# Side-chain replacements in a minibinder against a thioredoxin domain-containing protein

The target is a thioredoxin domain-containing protein from Bacteroidota.

Target sequence: MIRIVFFQVLCLLTSAAWAQSLPNVSLKDIEGNAIQTADLVHEEGPTVLCFWATWCSPCKRELNNYAELYDDWVDETGVKVVAVSIDDMRSINRVAPYVNSVGWEYDILLDPNRDFARALNVNNVPHTFVVDTEGNVVWSHNNYADGDEYELYEELLKLSE

Starting binder: DYDEEYEEIYEQYEKIYEAFDKIEREYRENGSFNREQFLELDRQFERLMREIMRENYLERLLQ

The two are predicted to dock like this:
Amino acid sequence: MIRIVFFQVLCLLTSAAWAQSLPNVSLKDIEGNAIQTADLVHEEGPTVLCFWATWCSPCKRELNNYAELYDDWVDETGVKVVAVSIDDMRSINRVAPYVNSVGWEYDILLDPNRDFARALNVNNVPHTFVVDTEGNVVWSHNNYADGDEYELYEELLKLSE
Amino acid sequence: DYDEEYEEIYEQYEKIYEAFDKIEREYRENGSFNREQFLELDRQFERLMREIMRENYLERLLQ
Repeated sequence: MIRIVFFQVLCLLTSAAWAQSLPNVSLKDIEGNAIQTADLVHEEGPTVLCFWATWCSPCKRELNNYAELYDDWVDETGVKVVAVSIDDMRSINRVAPYVNSVGWEYDILLDPNRDFARALNVNNVPHTFVVDTEGNVVWSHNNYADGDEYELYEELLKLSE
Repeated sequence: DYDEEYEEIYEQYEKIYEAFDKIEREYRENGSFNREQFLELDRQFERLMREIMRENYLERLLQ
């Protein structure tokens, strides 16, 4: 009887604990602060990761379209959007001026060596992930077309329930 | 093989990056920059990127 109970408890613990997939790497924000990507998960709602670059036209269109909706998304779902730049040494200095010029309120991280992009198998930008409050990547979308923000919003609403 | 179209695109690409670097240095030194000038330069870059993507030059430029 005791051995059967221990086996069931061990199976439940192992199944539940190891399903999470958000990798932890060390990045910097545009102010130079060190950030651990595991700390991007928060209890208030989902985290959206948007991989982009200053040379990426569809990325900028996506994030500028999300910016129009962001206040409502935060109010309704508690979401936090994190824009992760893959700009390398040639373009990384353009990130802060661009963000300031368009007035994004997102958290901005720099991934110039692609450590985070590689850990999430991001080959091309734009690429967007939704991460739940437990750190599981629950949605992934490559590329952007007008109207895709609707599909993202539906995923955020699901996670708010 | 010499590709005159690619070389013209590459020169524009380099000039635009140099112009961005100048604005970025002004920002670092002065705490401000001309937002309208930056966004106009960004629009010029967007037009060049559309041409780069149409001609399949992106991977070549990023190497």

All structures and outcomes here are a computer model's reading of the interface, and none was measured at the bench.

1. With F38H, in the binder's second helix, the variant was predicted to bind more weakly than the starting design. F38 had lain against R94, P97 and Y98 of the target, and the histidine variant could not be placed reliably. A smaller, more polar ring probably suited this largely nonpolar patch less well. The starting sequence remained the working design.

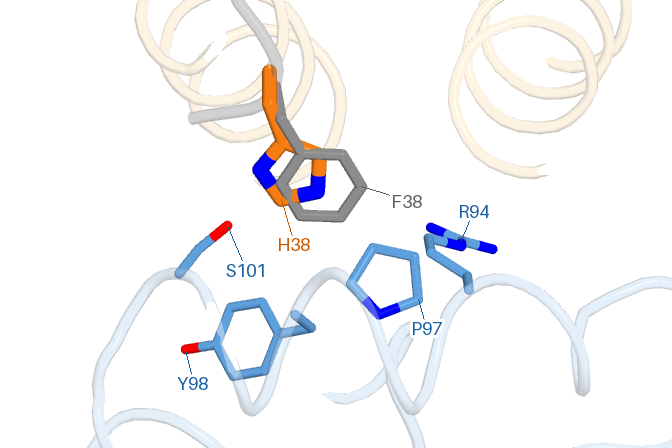
F38H laid onto the earlier design's pose near target R94, P97, Y98 and S101, with the old side chain gray, the new one orange and target residues blue. The close-ups each come from a single predicted structure, whose polar contacts are dashed; the text goes by what most predictions agree on, which may be fewer bonds.

2. With E24A in the first helix and M49R in the second, the modelled interaction became much stronger. Alanine still rested on target N93, as glutamate had. M49 had only grazed target W55, whereas arginine lay against it and hydrogen-bonded to its backbone. Binder D21 also gained a hydrogen bond to target N93, and binder Y27 packed against target N100. The new anchor on W55 is a plausible cause, though the two replacements were not separated. Both entered the working design.

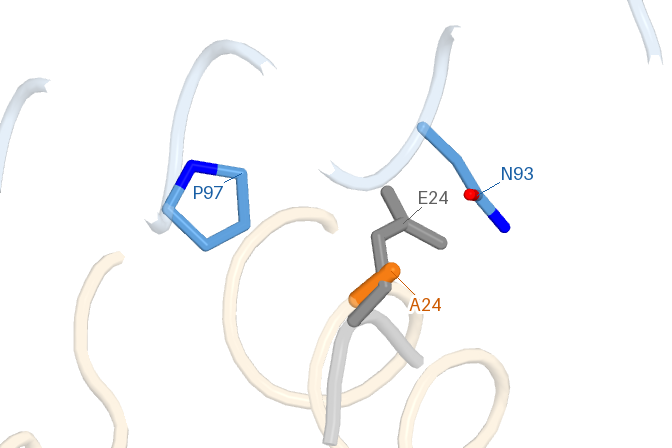
E24A beside target N93 and P97.

3. The pair F38L and R49Q was predicted to bind far more weakly. Leucine still touched target P97 and Y98, and glutamine kept the backbone hydrogen bond to target W55 and added one to S57, but no longer packed on the tryptophan. Binder D21, Y27 and E46 lost hydrogen bonds, while new contacts formed at target R94 and S101. The loss of two broad packing surfaces may have outweighed those gains. Neither replacement was kept.

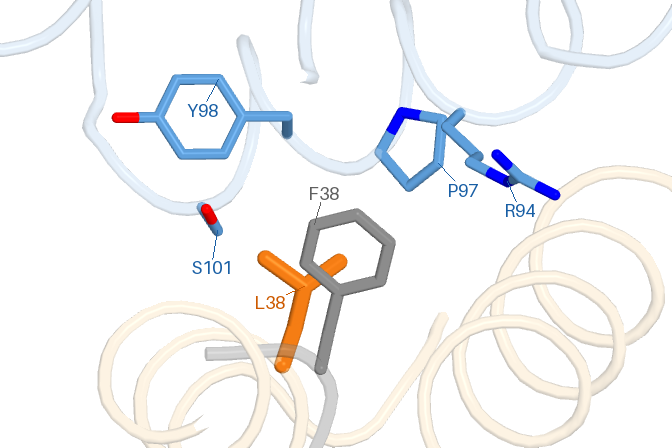
F38L among target R94, P97, Y98 and S101.

4. Combining E46S and R49W, both in the second helix, left predicted binding about the same. Serine preserved the hydrogen bond to target S57 without glutamate's packing. Tryptophan lay against target W55 but gave up the backbone hydrogen bond, and binder Y17 gained one to target R94. A large ring could apparently stand in for arginine, at least in this pairing. The working design was unchanged.

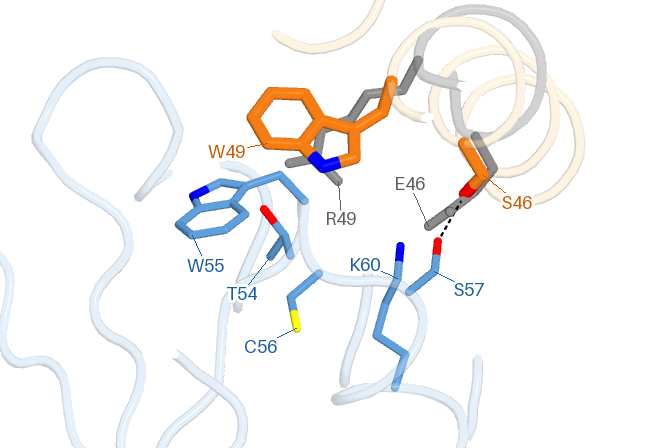
E46S and R49W with target T54, W55, C56, S57 and K60.

5. With F33I, in the loop between the binder's helices, and R49T, the modelled interaction weakened. Isoleucine covered target P97 and N100 as phenylalanine had. Threonine, probably too short to reach target W55, made no lasting contact, and binder Y27 lost its hydrogen bond to target N100. Either replacement could have contributed, and both were dropped.

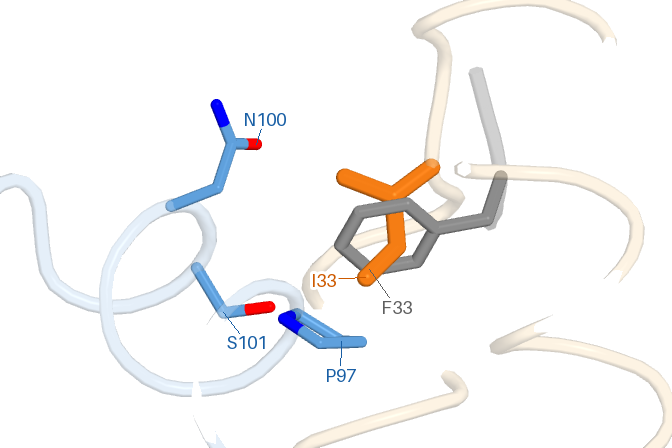
F33I near target P97, N100 and S101.

6. The variant carrying F38Y and R49E was predicted to bind more weakly. Tyrosine kept the packing on target P97 and Y98, and added both packing and a backbone hydrogen bond at R94. Glutamate, however, lost hold of target W55, and its carboxylate could not donate a hydrogen bond as arginine had. That was the more visible damage, although a cost from the tyrosine hydroxyl could not be excluded. The pair was set aside.

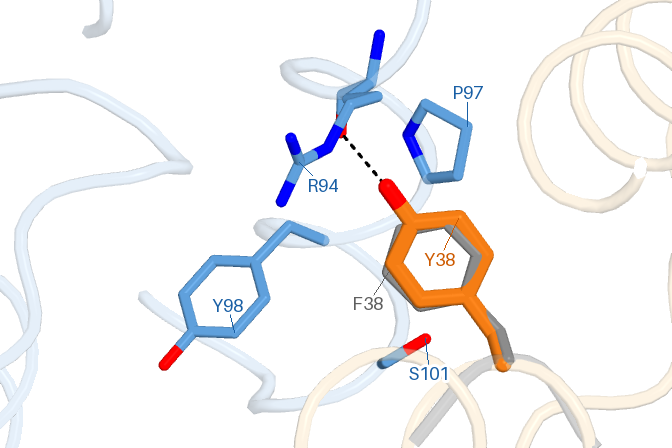
F38Y with target R94, P97, Y98 and S101.

7. With F45L, in the second helix, the modelled interaction got weaker. Phenylalanine had packed against target W55, while leucine only brushed target R94, and neighboring binder E46 stopped packing on target S57. Since this replacement came alone, it suggested that nonpolar character was not enough here and that the ring's reach mattered. F45 stayed.

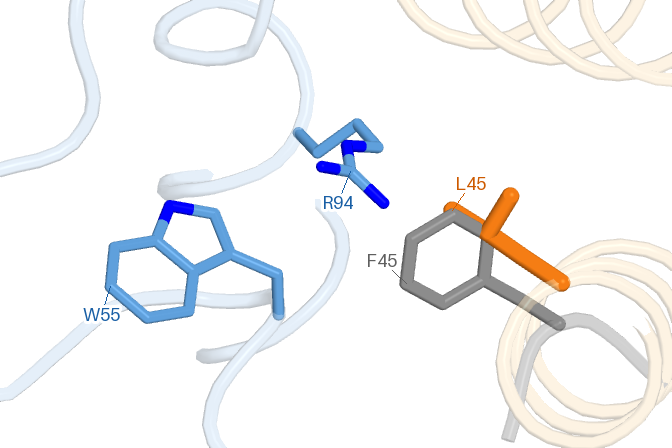
F45L near target W55 and R94.

8. Introducing K22R in the first helix and R54K in the second made no appreciable difference to predicted binding. Both preserved a positive charge at positions that had no stable contact with the target before or after. Binder Y17 picked up packing on target R90 without evident benefit, and the working design stood.

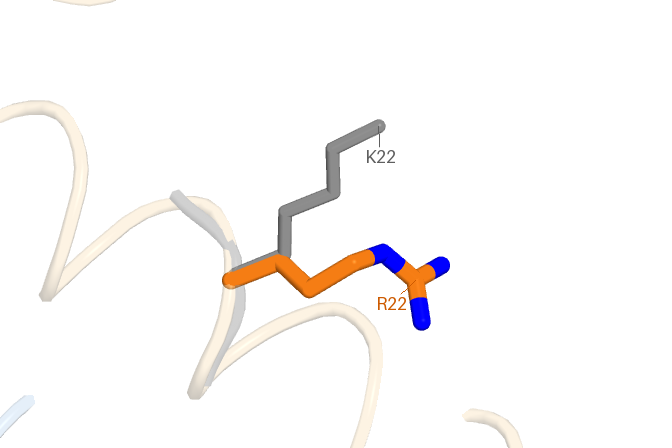
K22R, with no target residue close enough to be drawn.

9. With Y27V in the first helix and F38S in the second, predicted binding fell sharply. Y27 had covered target A96, P97 and N100 and hydrogen-bonded to N100, while F38 had covered P97 and Y98. The variant had no trustworthy binding position, plausibly because two of the rings around the target's proline had given way to short side chains. It was discarded.

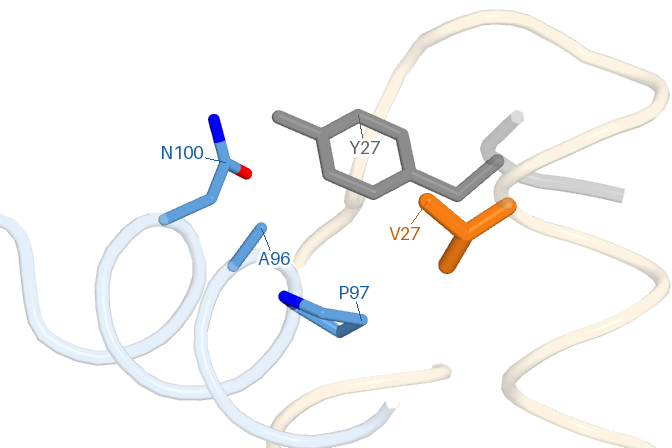
Y27V laid onto the earlier design's pose, beside target A96, P97 and N100.

10. The combination of F33M and R35Q, the latter early in the second helix, gave a much weaker modelled interaction. F33 had rested on target P97 and N100, and R35 had hydrogen-bonded to N100 and packed on S101. No dependable arrangement emerged, so the effects of a flexible chain replacing the ring and of the lost charge could not be told apart. Neither was retained.

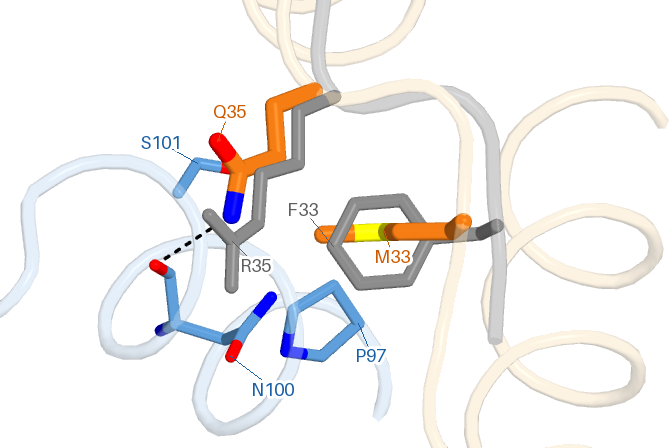
F33M and R35Q with target P97, N100 and S101.

11. With F33M, R35Y and F45Y together, the binder was predicted to bind far more weakly. These replacements disturbed both ends of the interface, at target P97, N100 and S101 and at target W55, and the model could not settle on a complex. Methionine at 33 was shared with the previous variant, which made it suspect without isolating it. All three were dropped.

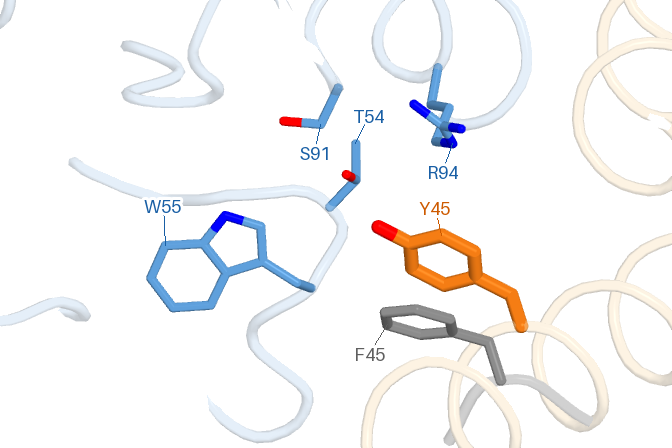
F45Y near target T54, W55, S91 and R94.

12. With F33Y alone, the modelled interaction got stronger. The ring still packed on target P97, and tyrosine added hydrogen bonds to the backbone of P97 and S101 and to the N100 and S101 side chains. Binder R35 traded its hydrogen bond to N100 for one to the S101 backbone, and binder Y17 packed on target R90. The hydroxyl seemed well placed to meet the polar groups beside the proline, and Y33 joined the working design.

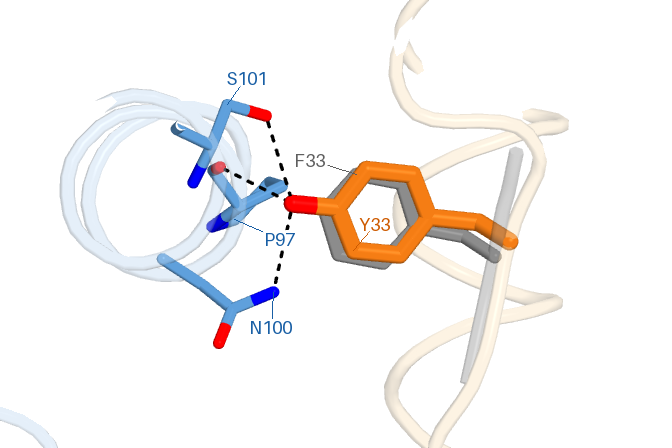
F33Y beside target P97, N100 and S101.

13. The variant with Y17Q and F20Q in the first helix, plus R35K, was predicted to bind more tightly. Position 17 shifted from target R90 to R94, while Q20 only skimmed R94, where phenylalanine had packed. Lysine stayed against target S101 without the backbone hydrogen bond. Binder D21 exchanged its hydrogen bond to target N93 for a salt bridge with R94, and binder F38 regained packing on that arginine. Polar neighbors may have suited R94 better than rings, but no single replacement could be credited. All three were carried forward.

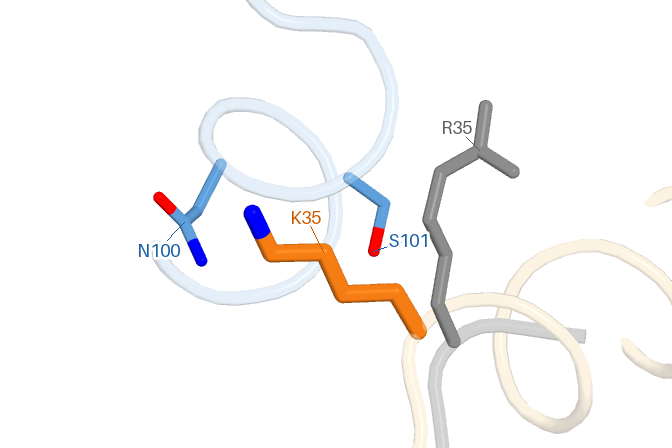
R35K near target N100 and S101.

14. With R49Y, predicted binding was essentially unchanged. Tyrosine gave up the packing and backbone hydrogen bond at target W55 and lay on target S57 and P58 instead. As in variant 4, a large aromatic side chain seemed to make up for the missing hydrogen bond through packing. The working design kept arginine.

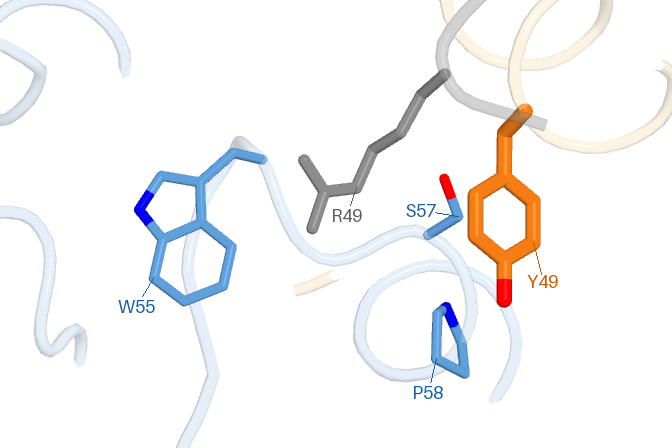
R49Y with target W55, S57 and P58.

15. With D42T and E46D, a turn apart in the second helix, the modelled interaction strengthened. Both original acids had formed salt bridges with target K60. Threonine gave up its bridge but still packed on target Y98, and the shorter aspartate kept its bridge while losing contact with target S57. The shrinking set of contacts did not explain the gain, although removing one of two adjacent negative charges may have eased repulsion. Both replacements went into the working design.

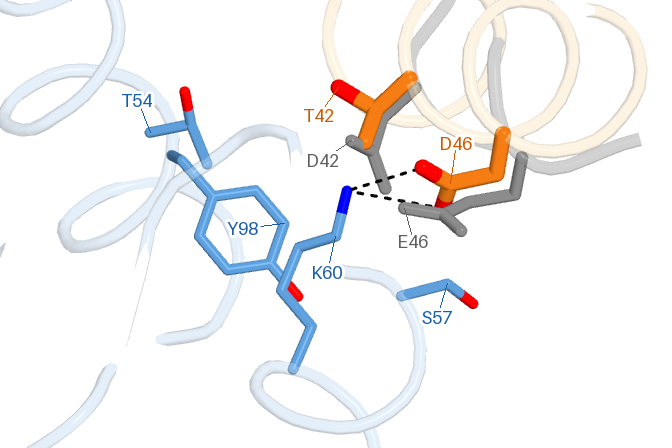
E46D and D42T with target T54, S57, K60 and Y98.

16. Pairing Y10R in the first helix with Q37E in the second left the modelled interaction much as it was. Neither position engaged the target consistently with either side chain, which probably explained why the new charges mattered so little. They were not adopted.

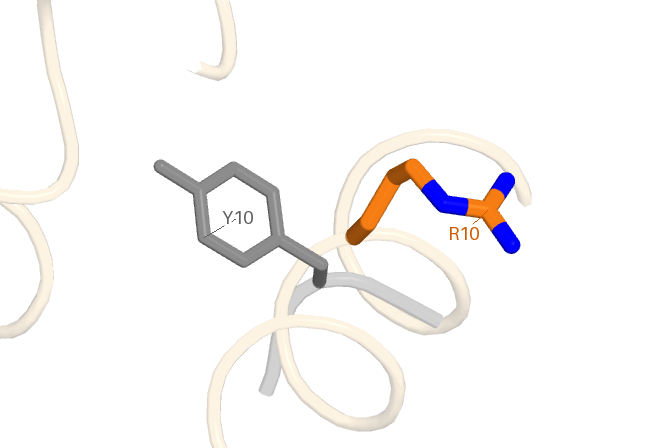
Y10R, with no target residue near enough to be drawn.

17. With Y27L and L61Q, the latter near the binder's C-terminus, the variant was predicted to bind much more weakly. Y27 had spanned target A96, P97 and N100, whereas L61 had no regular target contact. The variant could not be positioned with confidence. Loss of the ring was the likelier cause, though an effect of L61Q on the binder's fold remained possible. Both were left out.

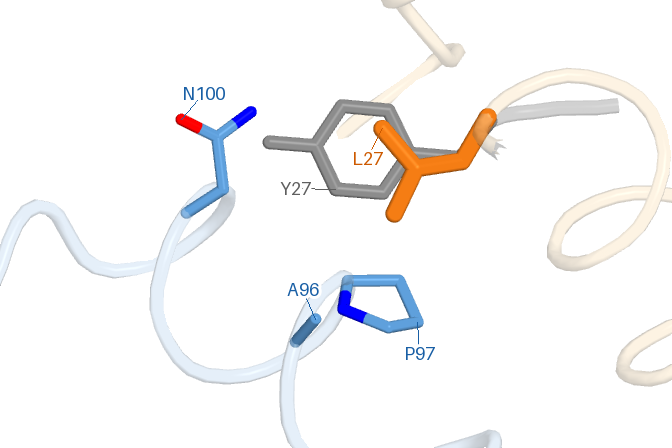
Y27L laid onto the earlier design's pose, near target A96, P97 and N100.

18. With Y27L, R28K and E29R, at the end of the first helix, the modelled interaction became far weaker, and the placement was again uncertain. R28 had only glanced off target N93, and E29 had held no contact. Tyrosine's packing on target A96, P97 and N100 was thus the main interaction at stake, and Y27L had now fared poorly with two different sets of partners. The working design was retained.

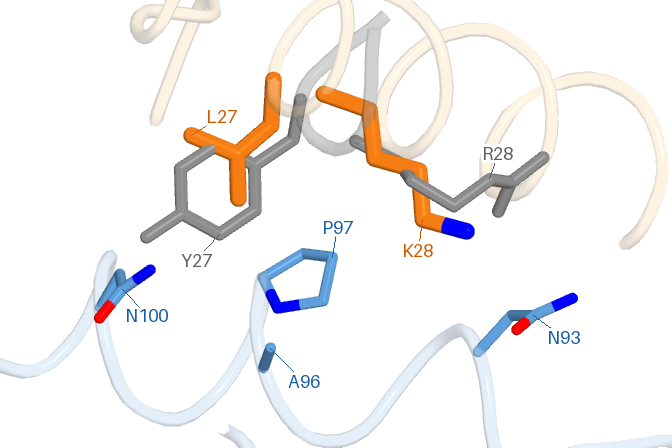
Y27L and R28K with target N93, A96, P97 and N100.

The best design overall was variant 15, carrying Y17Q, F20Q, E24A, F33Y, R35K, D42T, E46D and M49R. Its interface was modelled with confidence, and it was predicted to bind far more tightly than the starting binder.

Final binder: DYDEEYEEIYEQYEKIQEAQDKIAREYRENGSYNKEQFLELTRQFDRLRREIMRENYLERLLQ

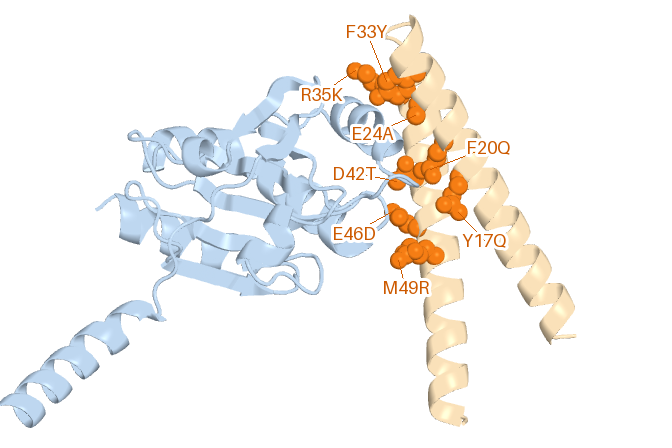
The whole final complex, with the target pale blue, the binder pale orange and side chains that differ from the start as orange spheres.

Against this target, the predictions favored aromatic rings around the helix bearing P97: binder Y27 over A96, P97 and N100, F38 over R94, P97 and Y98, and Y33 packing on P97 while hydrogen-bonding to N100 and S101. At target W55 they favored binder F45 and a large side chain at 49, with arginine, tyrosine and, alongside E46S, tryptophan performing similarly.

Around these anchors, the favored combinations put glutamines at binder 17 and 20 and D21 by target R94, alanine at 24 against N93, K35 and L39 by S101, threonine at 42 on Y98, and aspartate at 46 opposite K60. The predictions argued against histidine at 38 and leucine at 45, each tested alone. On evidence from combined replacements, they also disfavored nonaromatic side chains at 27, 33 and 38, and threonine, glutamate or glutamine at 49. Changes confined to positions away from the interface brought no predicted gain.